Interviewer: The target is a VapC family toxin from a type II toxin-antitoxin system in Cytophagales, and the binder is a nanobody.

Target: MGTAYLLDTNAISKGLRGLFSEDGLAFFRSVVDTEANFSVITRIELLGFNPEDSKTEQTFQLFISEGYEYELTEEIVQATINLRKTVKIKLPDAIIAATALVHKMTLVSDNDTDFLRVPKLKYVNPARL

Starting design: QVQLQESGGGLVQAGGSLRLSCAASGSTRFIFERGWYRQAPGKEREQVAGINFQGSTNYADSVKGRFTISRDNDTVYLQMNSLKPEDTAVYYCAAKYIFNIDDPSEYSYWGQGTQVTVSS

This is the structural model for those sequences.
Amino acid sequence: MGTAYLLDTNAISKGLRGLFSEDGLAFFRSVVDTEANFSVITRIELLGFNPEDSKTEQTFQLFISEGYEYELTEEIVQATINLRKTVKIKLPDAIIAATALVHKMTLVSDNDTDFLRVPKLKYVNPARL
Amino acid sequence: QVQLQESGGGLVQAGGSLRLSCAASGSTRFIFERGWYRQAPGKEREQVAGINFQGSTNYADSVKGRFTISRDNDTVYLQMNSLKPEDTAVYYCAAKYIFNIDDPSEYSYWGQGTQVTVSS
């Protein structure tokens, strides 16, 4: 049994575009090959972005279709509310962090500024590998 | 890891047909495109045909109308009709992962190749 990871929007976008170092990309690819987990918020952000070319859009579509999406459940809503009472964090990021907390996953992100402030959140930044 | 295994190569007379098969196993979920490439002695490897995850196909000009790529689950086929001596080559199947879309040298998995020889 390995660690379960939740991928945030930027980690997915950068990983699929090769925008990490060799170690970061190896980690990203290993996570995706094992189990690509993401929040419904990430689907909205990734596919709601207006990509400049159809290959990028198709790549995101494939990733979302083959990964495992976590819904915004009542438990995650309550965790998000509680988190935002104690941490100044934007709503999309709060939902993603709460999803990782509720499901006991390690968050994969490059947003150290916001996510290192979240209590009890396990966190890996591929850019620091 | 993706493992690719070609089959169906051989010797055929000009004007004949062959059907190549490529079975994929392992971690196959994130394959963006499957394809066939060929390399004749002294030449660079060239793409012959591709099929992406949505079923969209592409072909080299030299084979359009004669070759057809298709997919059935984890197996990709190349139907080669009206074969010419110029089609003689080692044919490789390839799988391109969604990683490294902008760097094709890093995101492909390759089979070991199957020889196709077209006699005049």
């Amino acid at each position: 049994m390995g660690t379960a990871y939740l991928l945030d929007t930027n980690a997915i976008s950068k990983g699929l575009r090769g925008l990490f170092s060799e170690d970061g990309l190896a980690f990203f690819r290993s996570v995706v090959d094992t189990e690509a987990n993401f929040s419904v918020i990430t689907r909205i952000e990734l596919l709601g972005f207006n990509p400049e070319d159809s290959k990028t859009e198709q790549t995101f579509q494939l990733f979302i279709s083959e990964g495992y999406e976590y819904e915004l459940t009542e438990e995650i809503v309550q965790a998000t509310i509680n988190l935002r009472k104690t941490v100044k964090i934007k709503l999309p990021d709060a939902i993603i962090a709460a999803t990782a907390l509720v499901h006991k996953m390690t968050l994969v992100s490059d947003n150290d500024t916001d996510f290192l402030r979240v209590p009890k959140l396990k966190y890996v930044n591929p850019a620091r590998l | 890891q993706v493992q690719l295994q070609e089959s169906g190569g051989g010797l055929v007379q000009a004007g004949g047909s062959l059907r190549l098969s490529c079975a994929a196993s392992g971690s196959t979920r994130f394959i963006f495109e499957r394809g066939w490439y060929r390399q004749a002695p002294g030449k660079e490897r060239e793409q012959v045909a591709g099929i992406n995850f949505q079923g969209s196909t592409n072909y080299a000009d030299s084979v359009k109308g004669r070759f057809t790529i298709s997919r059935d689950n984890d197996t990709v086929y190349l139907q080669m009709n009206s074969l010419k001596p110029e089609d003689t080559a080692v044919y490789y199947c390839a799988a391109k992962y969604i990683f490294n879309i902008d760097d094709p040298s890093e995101y492909s998995y390759w089979g070991q190749g199957t020889q196709v020889t077209v006699s005049s």

How does the nanobody sit?

Designer: The structures and outcomes here are all predictions, with no measurements behind them. Numbering runs sequentially along each chain, without an antibody scheme.

The binder covers a mostly helical surface. In CDR1, R29 rests against target E66, F30 against V32, A36, F63 and E66, and F32 along K55, Q58, T59 and L62. In CDR2, F53 meets target Q58 and L62, while Q54 hydrogen-bonds to Q61. In CDR3, I98 sits among target L16, T59, L62 and F63, F99 covers L16, F28, R29 and V32, and I101 touches T59.

Interviewer: Good or bad for binding: F99G?

Designer: Neither, by prediction, so the working design keeps F99. Glycine gives up the ring's contacts and only grazes target L16 and R29. Meanwhile, binder R29 gains a salt bridge to target E66, and the I98 backbone hydrogen-bonds to target R29, which may compensate.

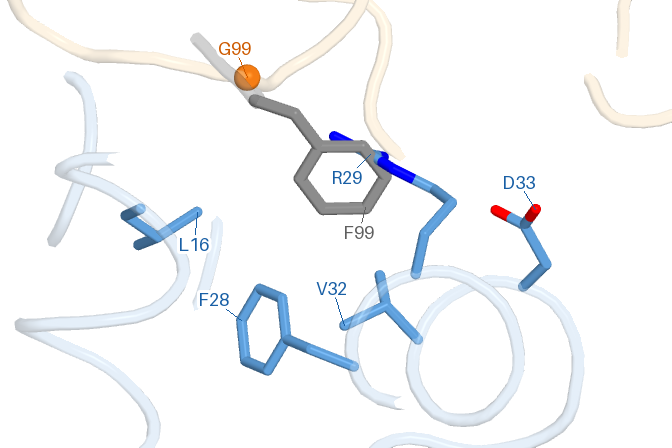
F99G beside target L16, F28, R29 and V32, with the old side chain gray, the new residue orange and target residues blue. The close-ups each come from a single predicted structure, whose polar contacts are dashed; the description keeps to bonds found in a majority of the models.

Interviewer: Suppose I98N were present. Would this become a poorer binder?

Designer: Yes, a far poorer one in the predictions, with no reliable pose. Isoleucine fills a greasy patch formed by target L16, L62 and F63. Asparagine's amide would probably shed water there without finding hydrogen-bond partners.

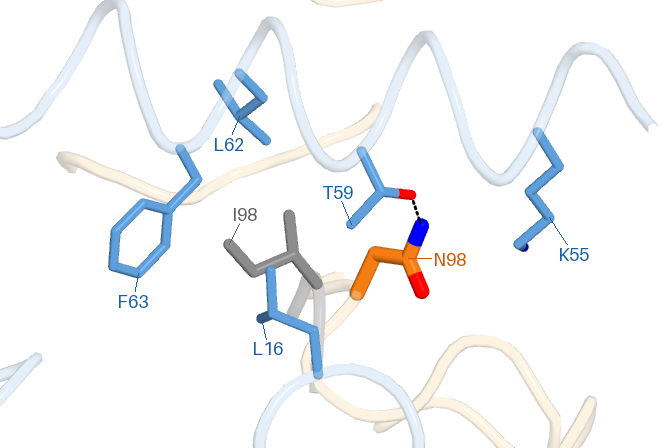
I98N with target L16, T59, L62 and F63.

Interviewer: So if I introduce F30V+I31V, does binding go down?

Designer: Yes, predicted binding drops sharply, and the binder's placement becomes uncertain. F30 spans the patch around target V32 and F63, whereas I31 only brushes L62. Losing the ring is the likelier cause, but this round cannot separate the substitutions.

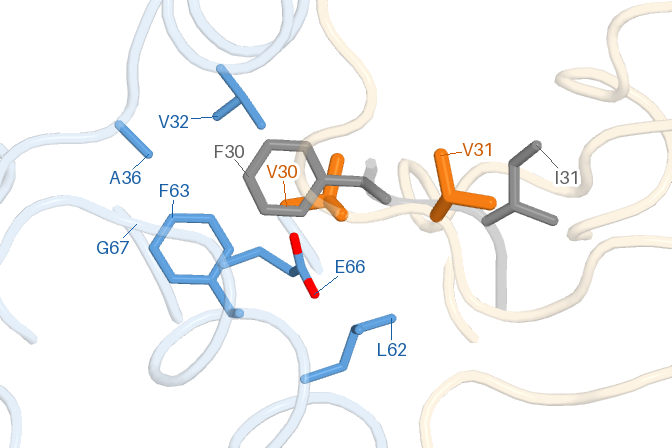
F30V+I31V with target V32, A36, L62, F63 and E66.

Interviewer: Is Q54Y good or bad for binding?

Designer: Neither, as modelled, so Q54 stays. Tyrosine preserves the hydrogen bond to target Q61 and leans on Q58. The F30 backbone gains a bond to target E66 and binder D102 pairs with target R17, but F32 leaves target L62. These changes may cancel out.

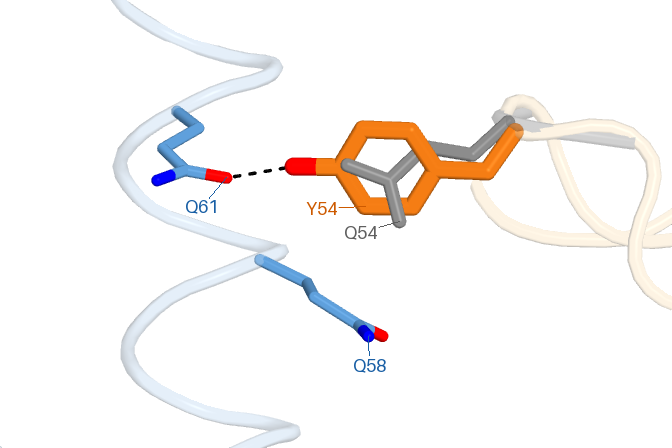
Q54Y with target Q58 and Q61.

Interviewer: Suppose CDR3 carried N100D. Would binding be poorer?

Designer: No, it is predicted to be better, and N100D joins the working design. The contacts don't explain why. Asparagine skims target L16 and G18, while aspartate has no lasting partner in this pose. Binder R29 also slips off target E66, and F32 off K55 and T59.

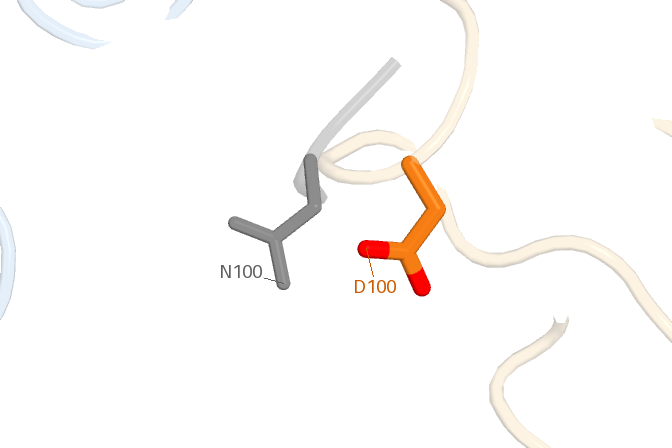
N100D, with the old binder laid onto the new pose and no target residue close enough to draw.

Interviewer: If I add F53L to that, does binding go down?

Designer: Yes, computed binding falls steeply, and no trustworthy pose emerges. Leucine is still hydrophobic, so the surface at target Q58 and L62 seems to need the reach or flat face of the ring.

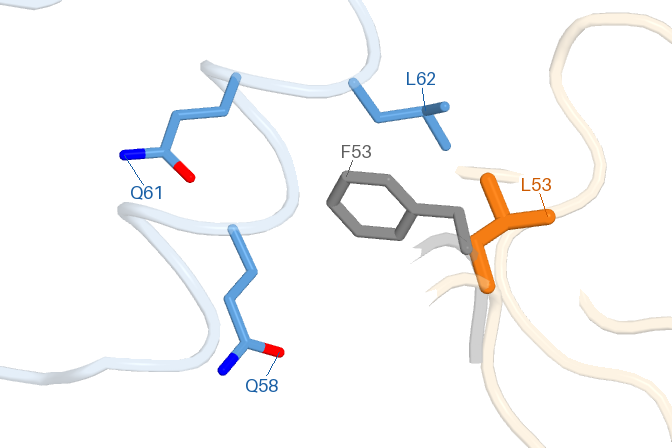
F53L with target Q58, Q61 and L62.

Interviewer: Good or bad: F30M+F53Y?

Designer: Bad, by prediction. M30 still touches target V32, F63 and E66, but loses A36 and the backbone hydrogen bond to E66. Y53 stays on target L62 and trades packing against Q58 for hydrogen bonds to Q61 and the Q58 backbone. Either substitution could be responsible.

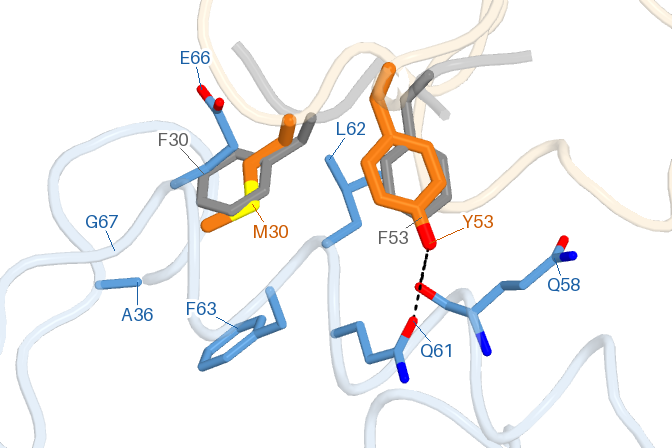
F30M+F53Y with target A36, Q58, Q61, L62, F63 and E66.

Interviewer: Suppose F30S were present. Would the binder be poorer?

Designer: Yes, it is expected to be much poorer, and it finds no convincing position. Small, polar serine presumably cannot replace a ring lying across target V32, A36 and F63.

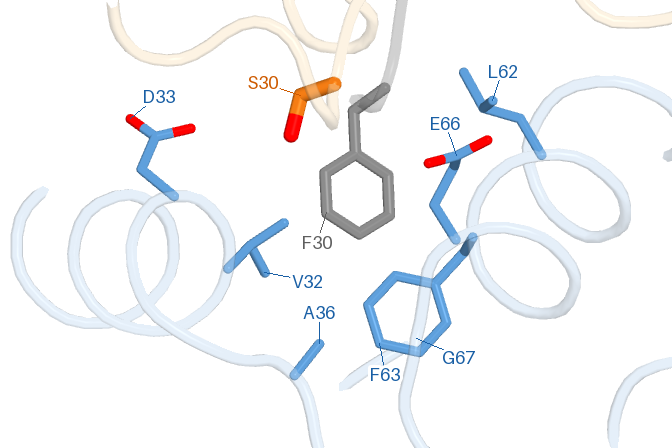
F30S with target V32, A36, F63 and E66.

Interviewer: So if I introduce K96L+E106G, does binding drop?

Designer: No, predicted binding goes up, and both enter the working design. Neither CDR3 position holds a steady contact with the target before or after. Removing these charged side chains might alter the loop's shape, but the contacts offer no explanation, and neither substitution can take the credit alone.

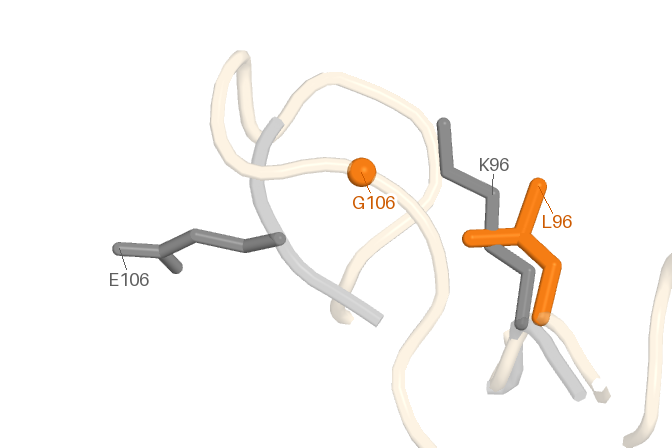
K96L+E106G, with no target residue near enough to draw.

Interviewer: Is F53Y by itself good or bad?

Designer: Bad, as computed. Tyrosine keeps contact with target Q58 and L62 and hydrogen-bonds to Q61 and the Q58 backbone. However, the ring's packing against Q61 goes, as does a bond that binder Q54 now makes to Q58. The hydroxyl may compete with that neighbour, so added hydrogen bonds need not be a net gain.

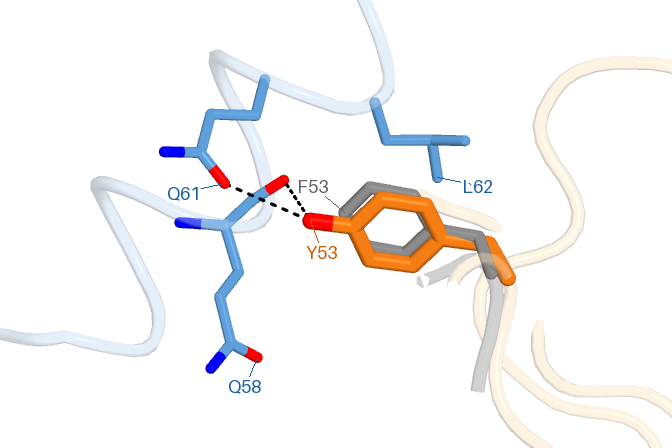
F53Y with target Q58, Q61 and L62.

Interviewer: Suppose the design had F30G+I98M. Would it bind less well?

Designer: Yes, less well in the predictions. G30 retains the backbone bond to target E66 but none of the ring's packing. M98 reaches target L16, T59 and L62 but misses F63. Binder R29 picks up target D33, while Q54 loses its bond to Q58. This round alone cannot apportion the damage.

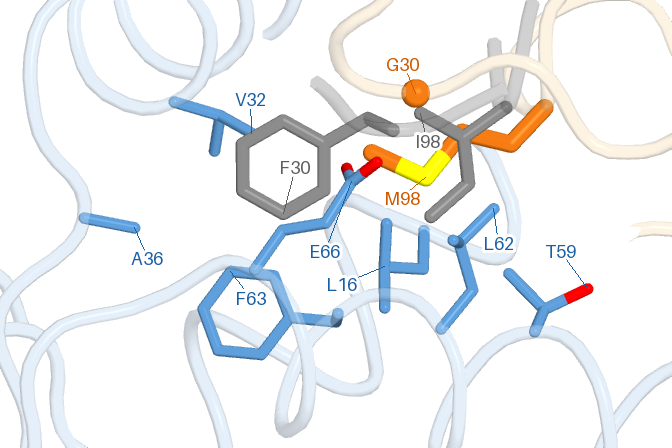
F30G+I98M with target L16, V32, T59, L62, F63 and E66.

Interviewer: If I put Y97I into CDR3, does binding go down?

Designer: Yes, modelled binding drops. In the working design, Y97 hydrogen-bonds to target D33, which isoleucine's side chain cannot do. Binder R29 shifts its hydrogen bonding from the backbone of target E66 to that of V32 and D33, while F53 loses target Q61 and I101 loses T59. The tyrosine may help hold the binder in register.

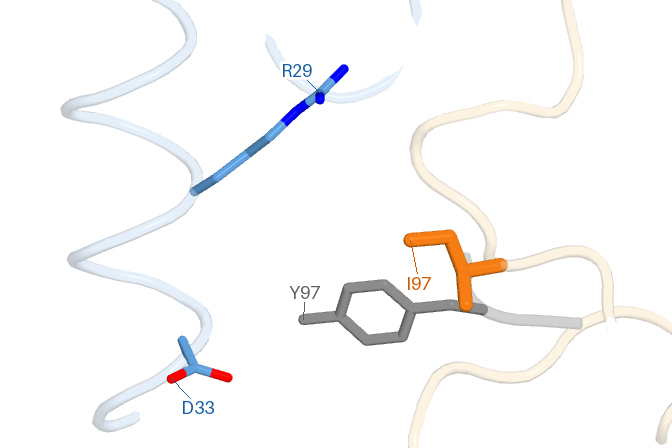
Y97I with target R29 and D33.

Interviewer: Good or bad for binding: F30G alone?

Designer: Very bad, by prediction. The backbone bond to target E66 survives, but the ring's contacts with V32, F63 and E66 vanish. Binder I98 also loses target F63, and Q54 its bond to Q58. The fall is larger than with F30G+I98M, suggesting that methionine softens the loss once the ring is gone.

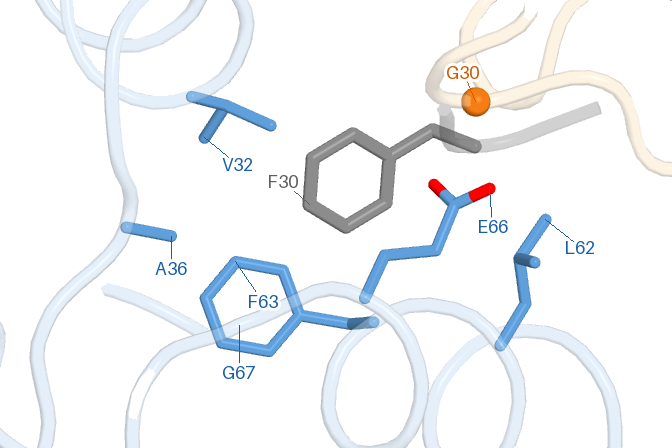
F30G with target V32, A36, F63 and E66.

Interviewer: Suppose F99L were present. Would that make a poorer binder?

Designer: No, a better one as computed, and the working design takes it. Leucine stays against target F28 and R29 while releasing L16 and V32, and binder F53 comes off target Q61. Lost contacts don't explain a gain, but a smaller side chain may fit more easily. Since glycine is tolerated too, this ring appears dispensable.

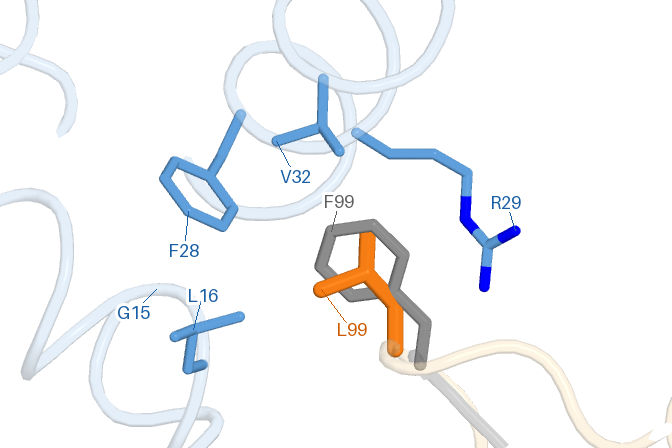
F99L with target L16, F28, R29 and V32.

Interviewer: So if I introduce Y97R, does binding go down?

Designer: Yes, it is predicted to drop. Tyrosine both lies against target R29 and bonds to D33. Arginine makes a salt bridge with D33 but loses that packing, and its positive charge may sit poorly near target R29. Binder L99 gains target V32, while Q54 loses its bond to Q58 and I101 leaves K55.

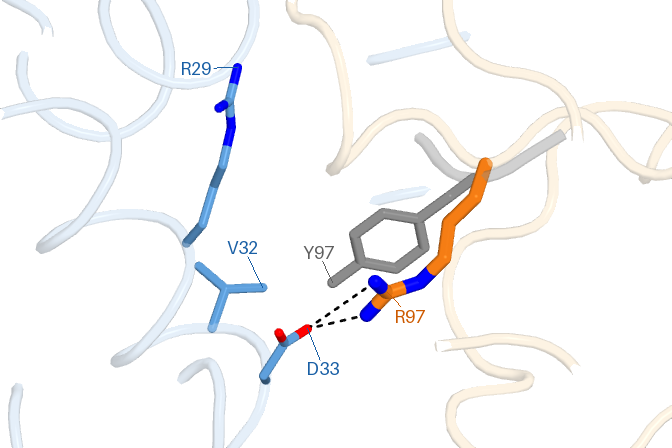
Y97R with target R29, V32 and D33.

Interviewer: And Y97D, good or bad?

Designer: Very bad in the predictions. Aspartate holds neither target R29 nor D33, and is probably repelled by the latter. Binder R29 and the L99 backbone find new contacts, but F30 loses its backbone bond to target E66, F32 leaves L62 and I101 leaves T59. Y97 stays.

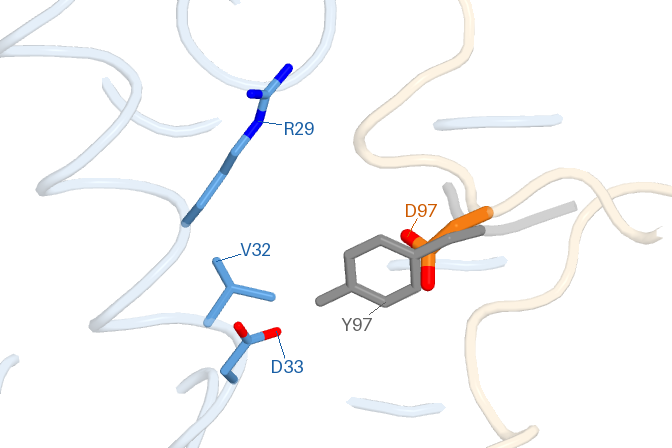
Y97D with target R29, V32 and D33.

Interviewer: Which design comes out best overall?

Designer: The one carrying K96L+F99L+N100D+E106G, all in CDR3. It is predicted to bind far better than the start, with a confidently modelled interface.

Final design: QVQLQESGGGLVQAGGSLRLSCAASGSTRFIFERGWYRQAPGKEREQVAGINFQGSTNYADSVKGRFTISRDNDTVYLQMNSLKPEDTAVYYCAALYILDIDDPSGYSYWGQGTQVTVSS

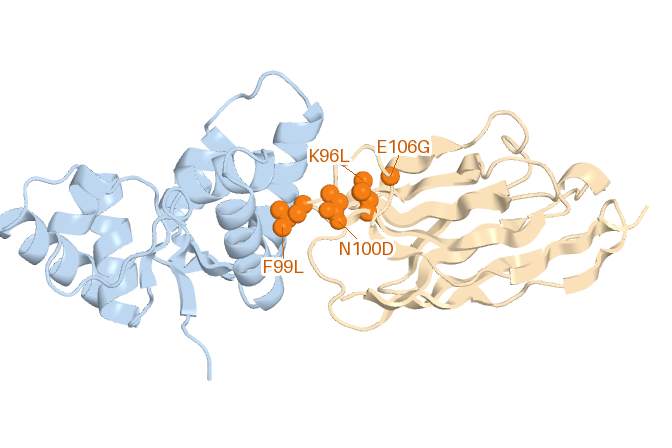
The whole final complex, with the target pale blue, the binder pale orange and the side chains that differ from the start as orange spheres.

Interviewer: What does this target want from a binder?

Designer: The predictions favor hydrophobic anchors: phenylalanine at 30 over target V32, A36 and F63, phenylalanine at 53 against Q58 and L62, and isoleucine at 98 among L16, L62 and F63. At 97 they favor tyrosine, which combines packing against target R29 with a hydrogen bond to D33.

There is more freedom around those anchors. Position 54 accepts glutamine or tyrosine, both bonding to target Q61, and 99 does best with leucine against target F28 and R29. Aspartate is favored at 100, where it forms a salt bridge with target R29 in the final model, and K96L+E106G helps as a pair without evident contact.

The predictions argue against shrinking 30, putting a polar amide at 98, swapping the ring at 53 for leucine or tyrosine, and replacing Y97 with an aliphatic or charged residue, especially an acidic one.